The target is [Ribosomal protein bS18]-alanine N-acetyltransferase from Clostridia bacterium.

Target sequence: MIQTVPFAPEHAVKAAALERICFSAPWSETELLASSALPNAIYISALCDGEFSGYAGMYTVQDEGEINNIAVFPDLRRRGVGGALVRALCDAGRAAGLRRLTLEVRASNGAALSLYEKNGFYRVGLRRGYYTAPKEDAVLLDKDL

Starting minibinder: MKLTPDELLARFRAEMTETFDQAGMDIDAFLAELRRQSPSPDPRALRRDFLRLFIKTYAGTRH

In silico complex, binder last:
Amino acid sequence: MIQTVPFAPEHAVKAAALERICFSAPWSETELLASSALPNAIYISALCDGEFSGYAGMYTVQDEGEINNIAVFPDLRRRGVGGALVRALCDAGRAAGLRRLTLEVRASNGAALSLYEKNGFYRVGLRRGYYTAPKEDAVLLDKDL
Amino acid sequence: MKLTPDELLARFRAEMTETFDQAGMDIDAFLAELRRQSPSPDPRALRRDFLRLFIKTYAGTRH
């Protein structure tokens, strides 16, 4: 069973471990705690059979949010955890009065593009050379809430 | 009825002062940079550019 809950301080240790698995420059436990506590932050944790399995976060201004990150332990990615996190961010955004969520995805990241498109996001543009290291275009995705 | 860019920037300042204080970021410098990078009068584009610049700046200040 996949459940989503607000990101809480007790999730930060495992979220930092997840960062170390997924990224060459991972956020620390302290950084995750500070980032998730900002007044305009909305962070969600996923629990799979009661076990922390991933998280996602976004930042808001006015009636809009931008998804900052979504991360799932690799061995749990095929179990629908990513989709549950995306839907929970949408639900939290609606509850907060947001009208739109937006994000950028590397053009080569077909898995992320598929995940968001299956959850009602649509392509609104392309920013050439947006990413560095390596240089790559960004696909811009929006969802109206 | 649509907000002008200056009206929207004033709302960003009013809304975001506490967040920027907690994030250790200078809101006046940030809004000036936003205006330079995002010249569009379109409020939707300006909000999106605000969030992108916020995430880029904040992540850069936090490692």
């Amino acid at each position: 069973m996949i459940q989503t809950v607000p990101f809480a301080p007790e999730h930060a240790v495992k979220a930092a471990a997840l960062e170390r698995i997924c990224f060459s420059a991972p956020w620390s436990e302290t950084e995750l705690l500070a980032s998730s506590a900002l007044p305009n932050a909305i962070y969600i944790s996923a629990l799979c059979d009661g076990e922390f399995s991933g998280y996602a976060g976004m930042y808001t201004v006015q009636d809009e949010g931008e998804i900052n990150n979504i991360a799932v332990f690799p061995d749990l990615r095929r179990r629908g955890v990513g989709g549950a996190l995306v839907r929970a961010l949408c639900d939290a955004g609606r509850a907060a009065g947001l009208r739109r969520l937006t994000l950028e995805v590397r053009a080569s990241n077909g898995a992320a593009l598929s995940l968001y498109e299956k959850n009602g996001f649509y392509r609104v543009g392309l920013r050439r050379g947006y990413y560095t290291a390596p240089k790559e275009d960004a696909v811009l995705l929006d969802k109206d809430l | 009825m649509k907000l002008t860019p200056d009206e929207l920037l004033a709302r960003f300042r009013a809304e975001m002062t506490e967040t920027f204080d907690q994030a250790g970021m200078d809101i006046d410098a940030f809004l000036a940079e936003l205006r330079r990078q995002s010249p569009s009068p379109d409020p939707r584009a300006l909000r999106r550019d605000f969030l992108r610049l916020f995430i880029k700046t904040y992540a850069g200040t936090r490692h």

All structures and outcomes here are computed predictions, and none has been confirmed by experiment.

## Variant 1: T61P

What does T61P do in the loop at the binder's C-terminal end?

Prediction: The modelled interface improves, and this variant becomes the current lead. Neither threonine nor proline makes a lasting contact with the target, and binder Arg52 loses its salt bridge to target Glu104, so the contacts do not explain the gain. Proline may help by restricting the loop's shape.

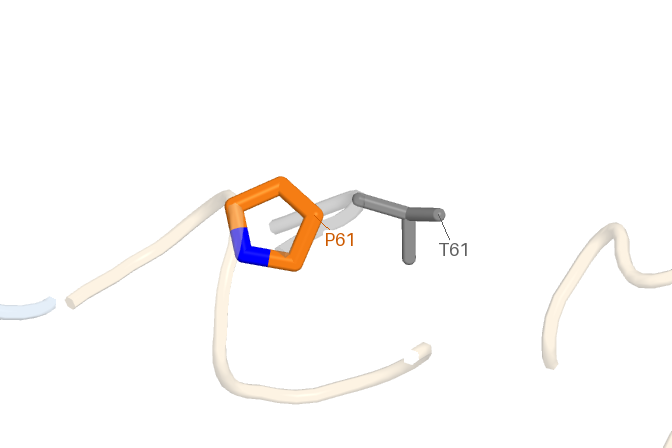
T61P, with the old binder laid onto the new pose, the old side chain gray and the new one orange; target residues, otherwise blue, are too distant to be drawn. Throughout, dashed lines are the polar contacts of just the one model drawn; the text counts only contacts that most of the models share.

## Variant 2: L51N

How does the binder respond to L51N, a polar swap in helix 3?

Prediction: Predicted binding is far weaker. Leu51 lies against target Tyr59, Thr60, Val61, Glu64, Gly65 and Glu66, whereas the asparagine variant cannot be placed reliably on the target. An amide is probably a poor match for a strand surface that leucine covers with hydrocarbon.

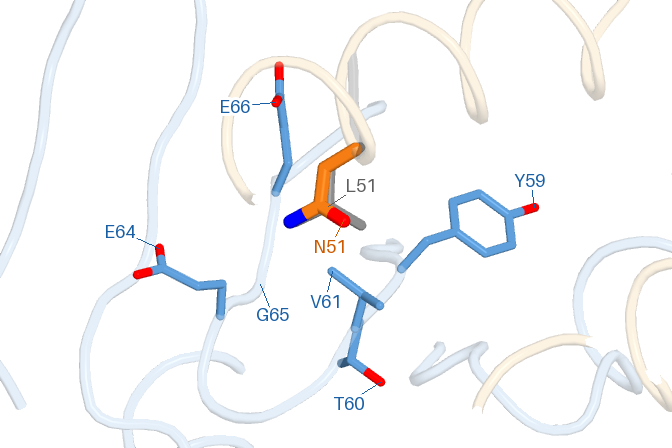
L51N laid onto the earlier design's pose, beside target Tyr59 to Val61 and Glu64 to Glu66.

## Variant 3: F54V

What follows when F54V trades a ring in helix 3 for a small branched side chain?

Prediction: A large predicted loss follows. Binder Phe54 rests on target Tyr59, and with valine the binding arrangement becomes uncertain. Valine likely lacks the reach to replace this aromatic contact, and it is also less favorable in a helix.

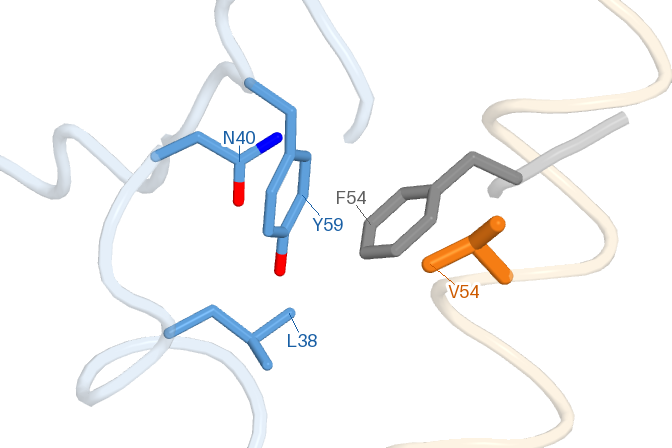
F54V with target Leu38, Asn40 and Tyr59.

## Variant 4: L51M

L51M keeps binder position 51 hydrophobic. How does it fare?

Prediction: The modelled interface deteriorates sharply. Methionine still meets target Tyr59, Thr60, Val61 and Glu66 but gives up Glu64 and Gly65. Nearby, binder Arg47 gains a salt bridge to target Glu64, while binder Arg44 loses its backbone hydrogen bond to target Arg100. The site seems to depend on leucine's branched shape as well as its hydrophobicity.

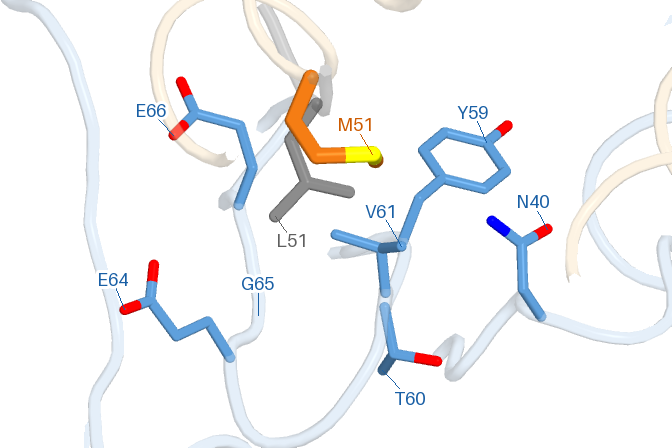
L51M among target Asn40, Tyr59 to Val61 and Glu64 to Glu66.

## Variant 5: R11Y

What is the effect of R11Y in the binder's helix 1?

Prediction: The swap is predicted to diminish binding. Arginine and tyrosine both only graze target Gln62, and the contact gained is elsewhere, between binder Arg52 and target Arg127. These small differences offer no clear explanation.

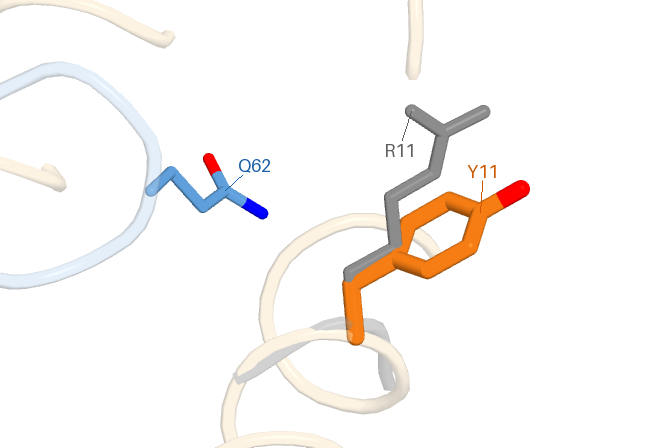
R11Y next to target Gln62.

## Variant 6: F54Y

F54Y adds a hydroxyl to the binder's ring at position 54. What happens?

Prediction: Computed binding is much weaker, and no dependable model of the complex emerges. Tyrosine could in principle keep phenylalanine's contact with target Tyr59, so an aromatic ring alone appears insufficient. The hydroxyl may crowd the site or be buried without a partner.

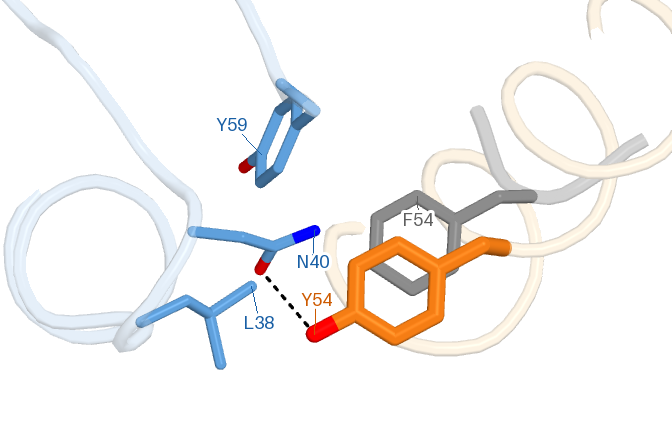
F54Y alongside target Leu38, Asn40 and Tyr59.

## Variant 7: R62V

How does R62V, in the binder's terminal loop, compare with the current lead?

Prediction: It brings a large predicted loss. Arg62 lies against target Trp27 and Glu31, while the valine variant's placement is too uncertain to assign contacts. A long cationic side chain plausibly suits this aromatic and acidic patch, and valine supplies neither the length nor the charge.

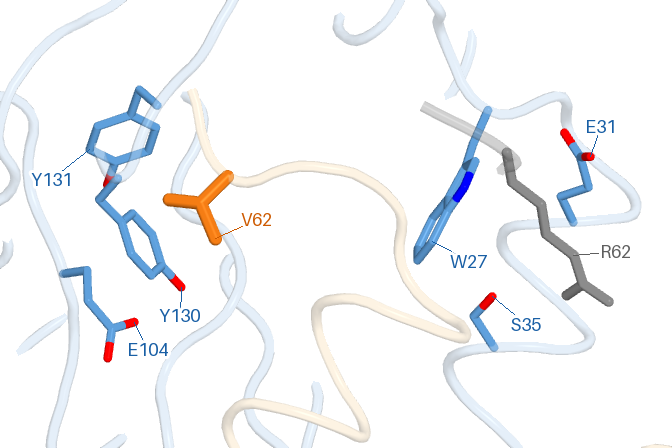
R62V laid onto the earlier design's pose, with target residues including Trp27, Glu31 and Ser35.

## Variant 8: F12M+T19S+R62Q

What comes of changing helix 1 and the terminal loop together with F12M+T19S+R62Q?

Prediction: Predicted binding is far weaker, with no trustworthy docked arrangement. In the current lead, Phe12 covers target Val61 and Gln62, Thr19 meets target Pro39, and Arg62 meets target Trp27 and Glu31. Removing Arg62 is a plausible cause given R62V, but the three effects cannot be separated.

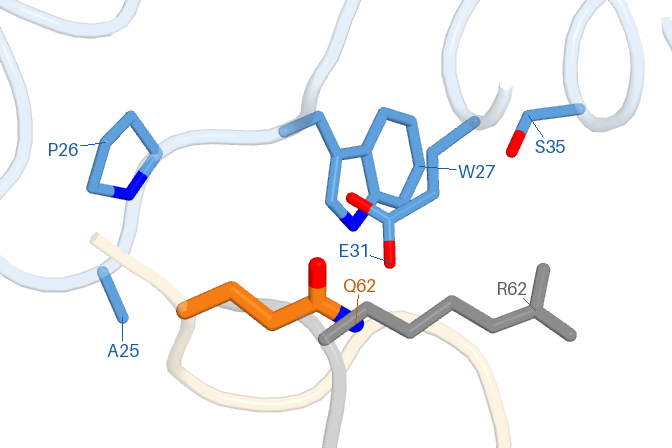
R62Q laid onto the earlier design's pose, near target Ala25, Pro26, Trp27, Glu31 and Ser35.

## Variant 9: H63Q

What does H63Q do at the binder's last residue?

Prediction: Predicted binding is essentially unchanged, and the current lead keeps histidine. His63 hydrogen-bonds to target Glu19 and touches Trp27, whereas glutamine only brushes target Asn68, Arg106 and Tyr131. The histidine's contacts seem to contribute little in this arrangement of the loop.

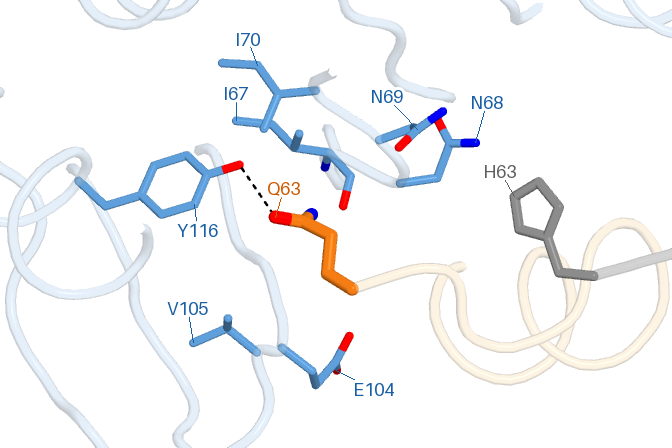
H63Q with the old binder laid onto the new pose, showing target Ile67 to Ile70, Glu104, Val105 and Tyr116.

## Variant 10: D49N+R52A+A59R

D49N+R52A+A59R redistributes charge along helix 3. What is the result?

Prediction: The combination is predicted to boost binding, and all three swaps enter the current lead. Binder Asn49 hydrogen-bonds to target Arg127, which aspartate only skimmed. Binder Arg52 sat on target Tyr130 and near the like charge of Arg127, while Ala52 makes a backbone hydrogen bond to target Glu66. Binder Arg59 keeps alanine's contact with target Trp27 and adds a salt bridge to Glu31 and a hydrogen bond to Ser35.

The binder's loop also gains contacts, Pro61 with target Tyr130 and Tyr131, and Arg62 with target Phe23. Better charge matching is a reasonable explanation, though no single swap can claim the credit.

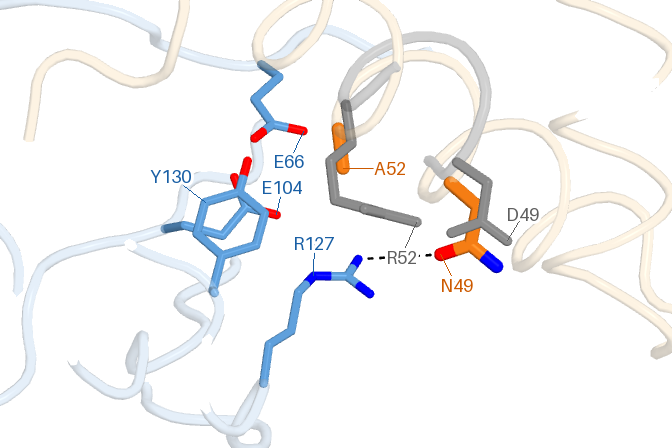
R52A and D49N with target Glu66, Glu104, Arg127 and Tyr130.

## Variant 11: L51A

What happens when L51A trims binder position 51 to a methyl group?

Prediction: The modelled interface deteriorates. Of leucine's target partners, alanine keeps only Glu66, and binder Met16 loses touch with target Asn40 and Val61. A new salt bridge from binder Arg48 to target Glu104 does not make up the difference. Together with the asparagine and methionine results, this suggests that leucine's particular fit matters.

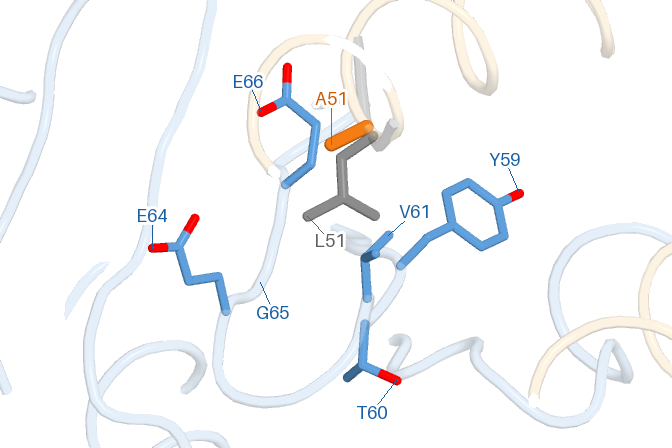
L51A facing target Tyr59 to Val61 and Glu64 to Glu66.

## Variant 12: M16Q

M16Q places an amide in the binder's helix 1. How does the design respond?

Prediction: Predicted binding is stronger, making this the current lead. Methionine rested on target Asn40 and Val61, while glutamine hydrogen-bonds to Asn40 and the backbone of Thr60. Binder Thr19 also gains a hydrogen bond to the target's Asn40 backbone, although others disappear, including that between binder Asn49 and target Arg127. Glutamine may help in this setting by pairing with polar groups at a reach similar to methionine's.

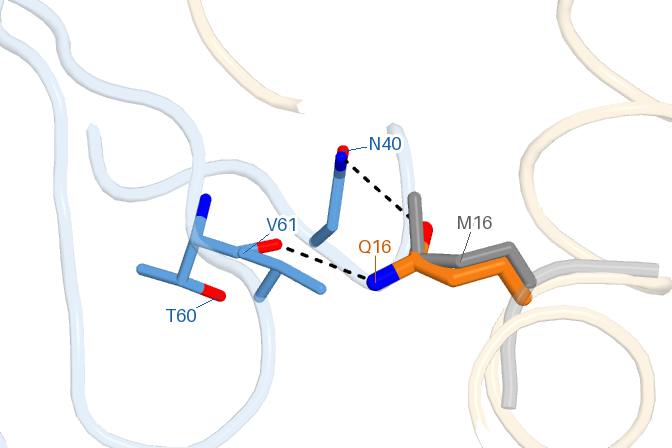
M16Q with target Asn40, Thr60 and Val61.

## Variant 13: F12A+R47V+Y58F

How does F12A+R47V+Y58F, spanning helices 1 and 3, affect the complex?

Prediction: The predicted loss is large, and the binder's position becomes uncertain. The swaps remove the Phe12 ring from target Val61 and Gln62, the Arg47 charge that pairs with target Asp63 and Glu64, and the hydroxyl of Tyr58, which hydrogen-bonds to target Ser35. Any of these, or their sum, could be responsible.

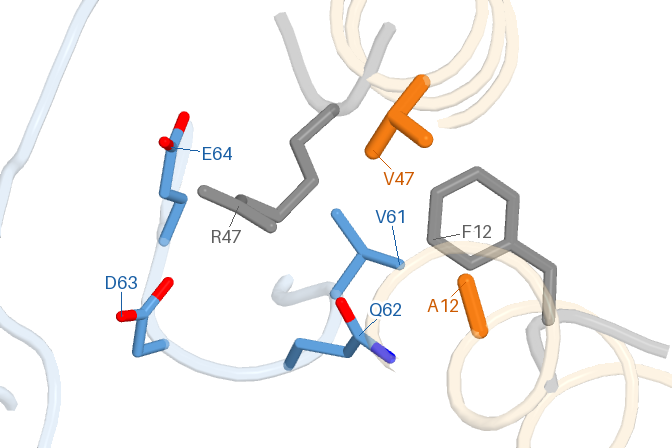
R47V and F12A laid onto the earlier design's pose, beside target Val61 to Glu64.

## Variant 14: Q16M+D21K+R47K

Q16M+D21K+R47K restores the binder's methionine and introduces two lysines. What is the net effect?

Prediction: Modelled binding stays about level, so the current lead stands. Met16 trades glutamine's hydrogen bonds for packing against target Asn40 and Val61, and binder position 21 has no lasting target contact either way. Lys47 keeps the salt bridge to target Asp63 but not the one to Glu64. Since M16Q alone is a predicted gain, the lysines may offset its reversal.

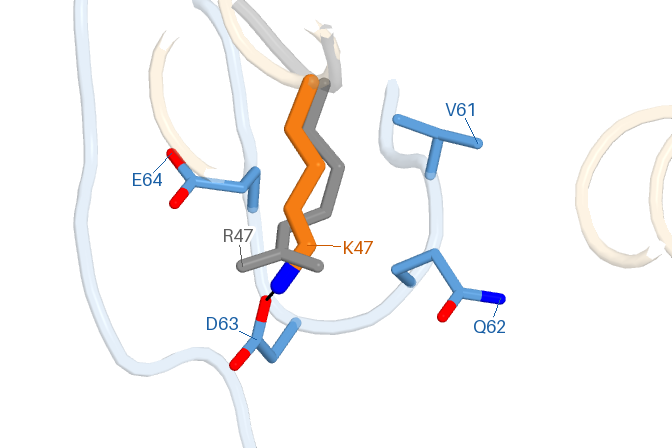
R47K near target Val61, Gln62, Asp63 and Glu64.

## Variant 15: T19I

What does the hydrophobic swap T19I do in helix 1?

Prediction: It is predicted to diminish binding. Isoleucine touches target Pro39 and Asn40 but cannot reproduce threonine's hydrogen bond to the Asn40 backbone. Binder Gln16 also loses its bond to the backbone of target Thr60, suggesting that the two polar binder residues support each other.

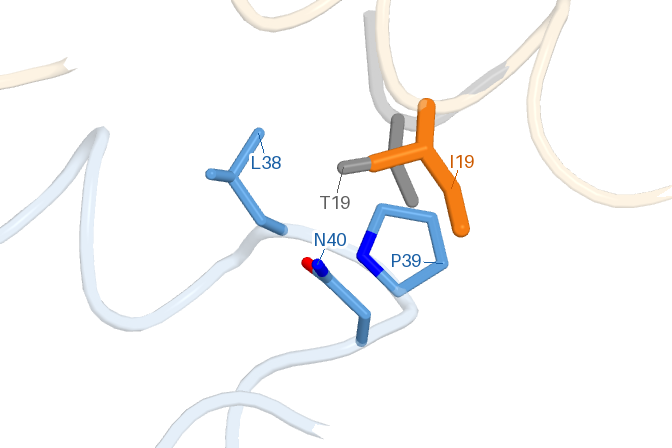
T19I beside target Leu38, Pro39 and Asn40.

## Variant 16: R59P

How does R59P, near the end of helix 3, fare?

Prediction: Predicted binding is weaker. Proline keeps none of arginine's contacts with target Trp27, Glu31 and Ser35, and neighboring binder Tyr58 loses its own hydrogen bond to Ser35. The missing salt bridge probably matters, and proline may also distort the end of the helix.

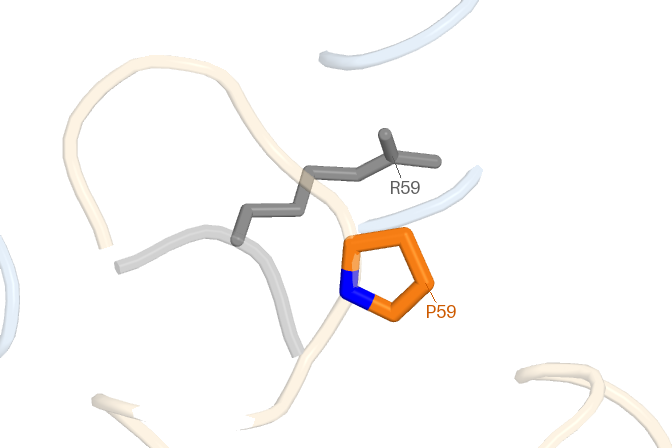
R59P with the old binder laid onto the new pose and no target residue near enough to draw.

## Variant 17: R47Y+R48F+F54Q

What results from R47Y+R48F+F54Q, which adds two rings to helix 3 and removes another?

Prediction: The modelled interface deteriorates severely, leaving no convincing placement for the binder. In the current lead, Arg47 pairs with target Asp63 and Glu64, Arg48 engages target Asp142 and Thr102, and Phe54 sits on target Tyr59. The earlier swaps at position 54 make F54Q a suspect, but this variant does not isolate it.

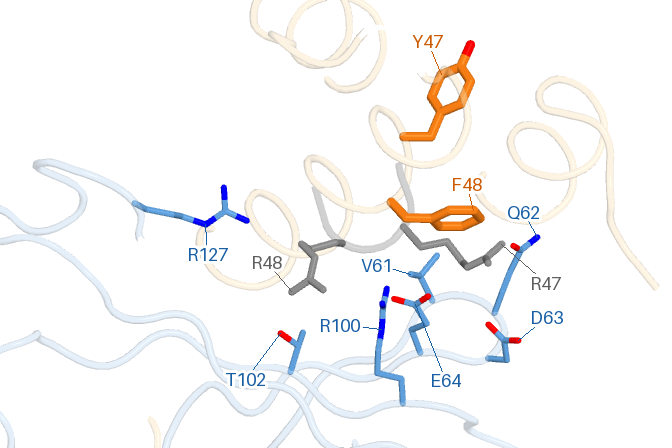
R48F and R47Y laid onto the earlier design's pose, with target Val61 to Glu64, Arg100, Thr102 and Arg127.

## Variant 18: R44A

R44A removes a positive charge early in helix 3. What follows?

Prediction: There is no clear predicted gain or loss, and the swap is not kept. Binder Arg44 touches target Arg100 and makes a backbone hydrogen bond to it, but also brings like charges together. Alanine only skims target Glu64 and Arg100, so lost contact and relieved repulsion may roughly cancel.

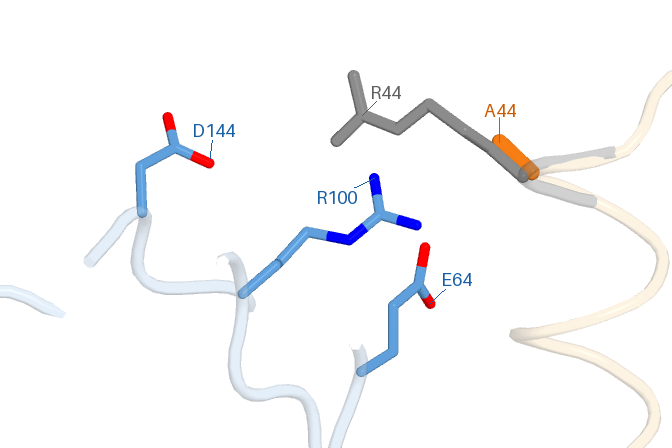
R44A with target Glu64, Arg100 and Asp144.

## Variant 19: R47T

What does shortening binder position 47 with R47T do?

Prediction: Predicted binding holds about steady, and the current lead is retained. Threonine still touches target Glu64 but lacks arginine's salt bridges to Asp63 and Glu64 and its hydrogen bond to Gln62. Those bonds appear dispensable, perhaps because binder Leu8 and Glu15 gain contacts around target Gln62.

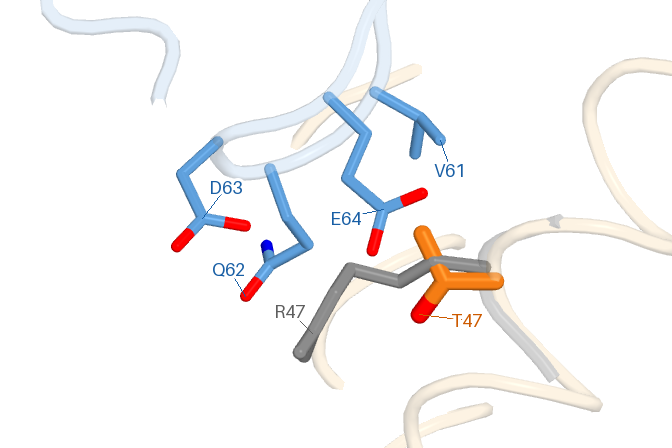
R47T alongside target Val61, Gln62, Asp63 and Glu64.

## The resulting design

The best design overall is variant 12, which carries M16Q+D49N+R52A+A59R+T61P. Its predicted binding is far stronger than the starting minibinder's, and its interface is modelled with confidence.

Final sequence: MKLTPDELLARFRAEQTETFDQAGMDIDAFLAELRRQSPSPDPRALRRNFLALFIKTYRGPRH

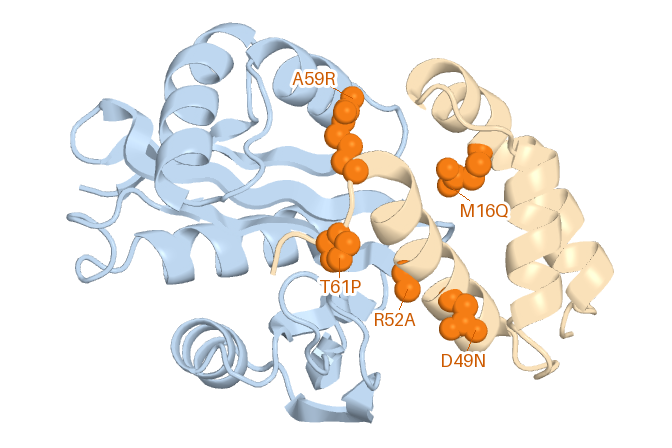
The whole final complex, with the target pale blue, the binder pale orange and the side chains that differ from the start as orange spheres.

## What this target wants from a binder

The predictions favor a closely fitted hydrophobic center on helix 3, with binder Leu51 on the target strands carrying Tyr59 and Glu66, and binder Phe54 against target Tyr59. Every replacement tried at these positions is a predicted loss, even the conservative methionine and tyrosine.

Around that center, the models favor matched polar groups. Binder Gln16 and Thr19 supply an amide and a hydroxyl for target Asn40, with Gln16 also reaching the target's Thr60 backbone. Long, positive side chains suit binder positions 59 and 62, where arginines lie on target Trp27 and pair with Glu31 and Glu19, respectively. Proline is favored at binder position 61. Neutral Asn49 and Ala52 are favored near target Arg127, though only as tested together with Arg59.

Binder positions 44 and 47 each tolerate a smaller, uncharged residue. Position 63 tolerates glutamine in an earlier lead, but that swap is untested in the final design, where His63 reaches target Tyr116. Binder Phe12, Arg48 and Tyr58 change only within combinations that bring large predicted losses, so keeping them is prudent although their individual worth is unknown.

The predictions argue against reshaping binder Leu51 or Phe54, replacing Arg62 with a shorter neutral residue, or placing tyrosine at position 11, isoleucine at 19 or proline at 59.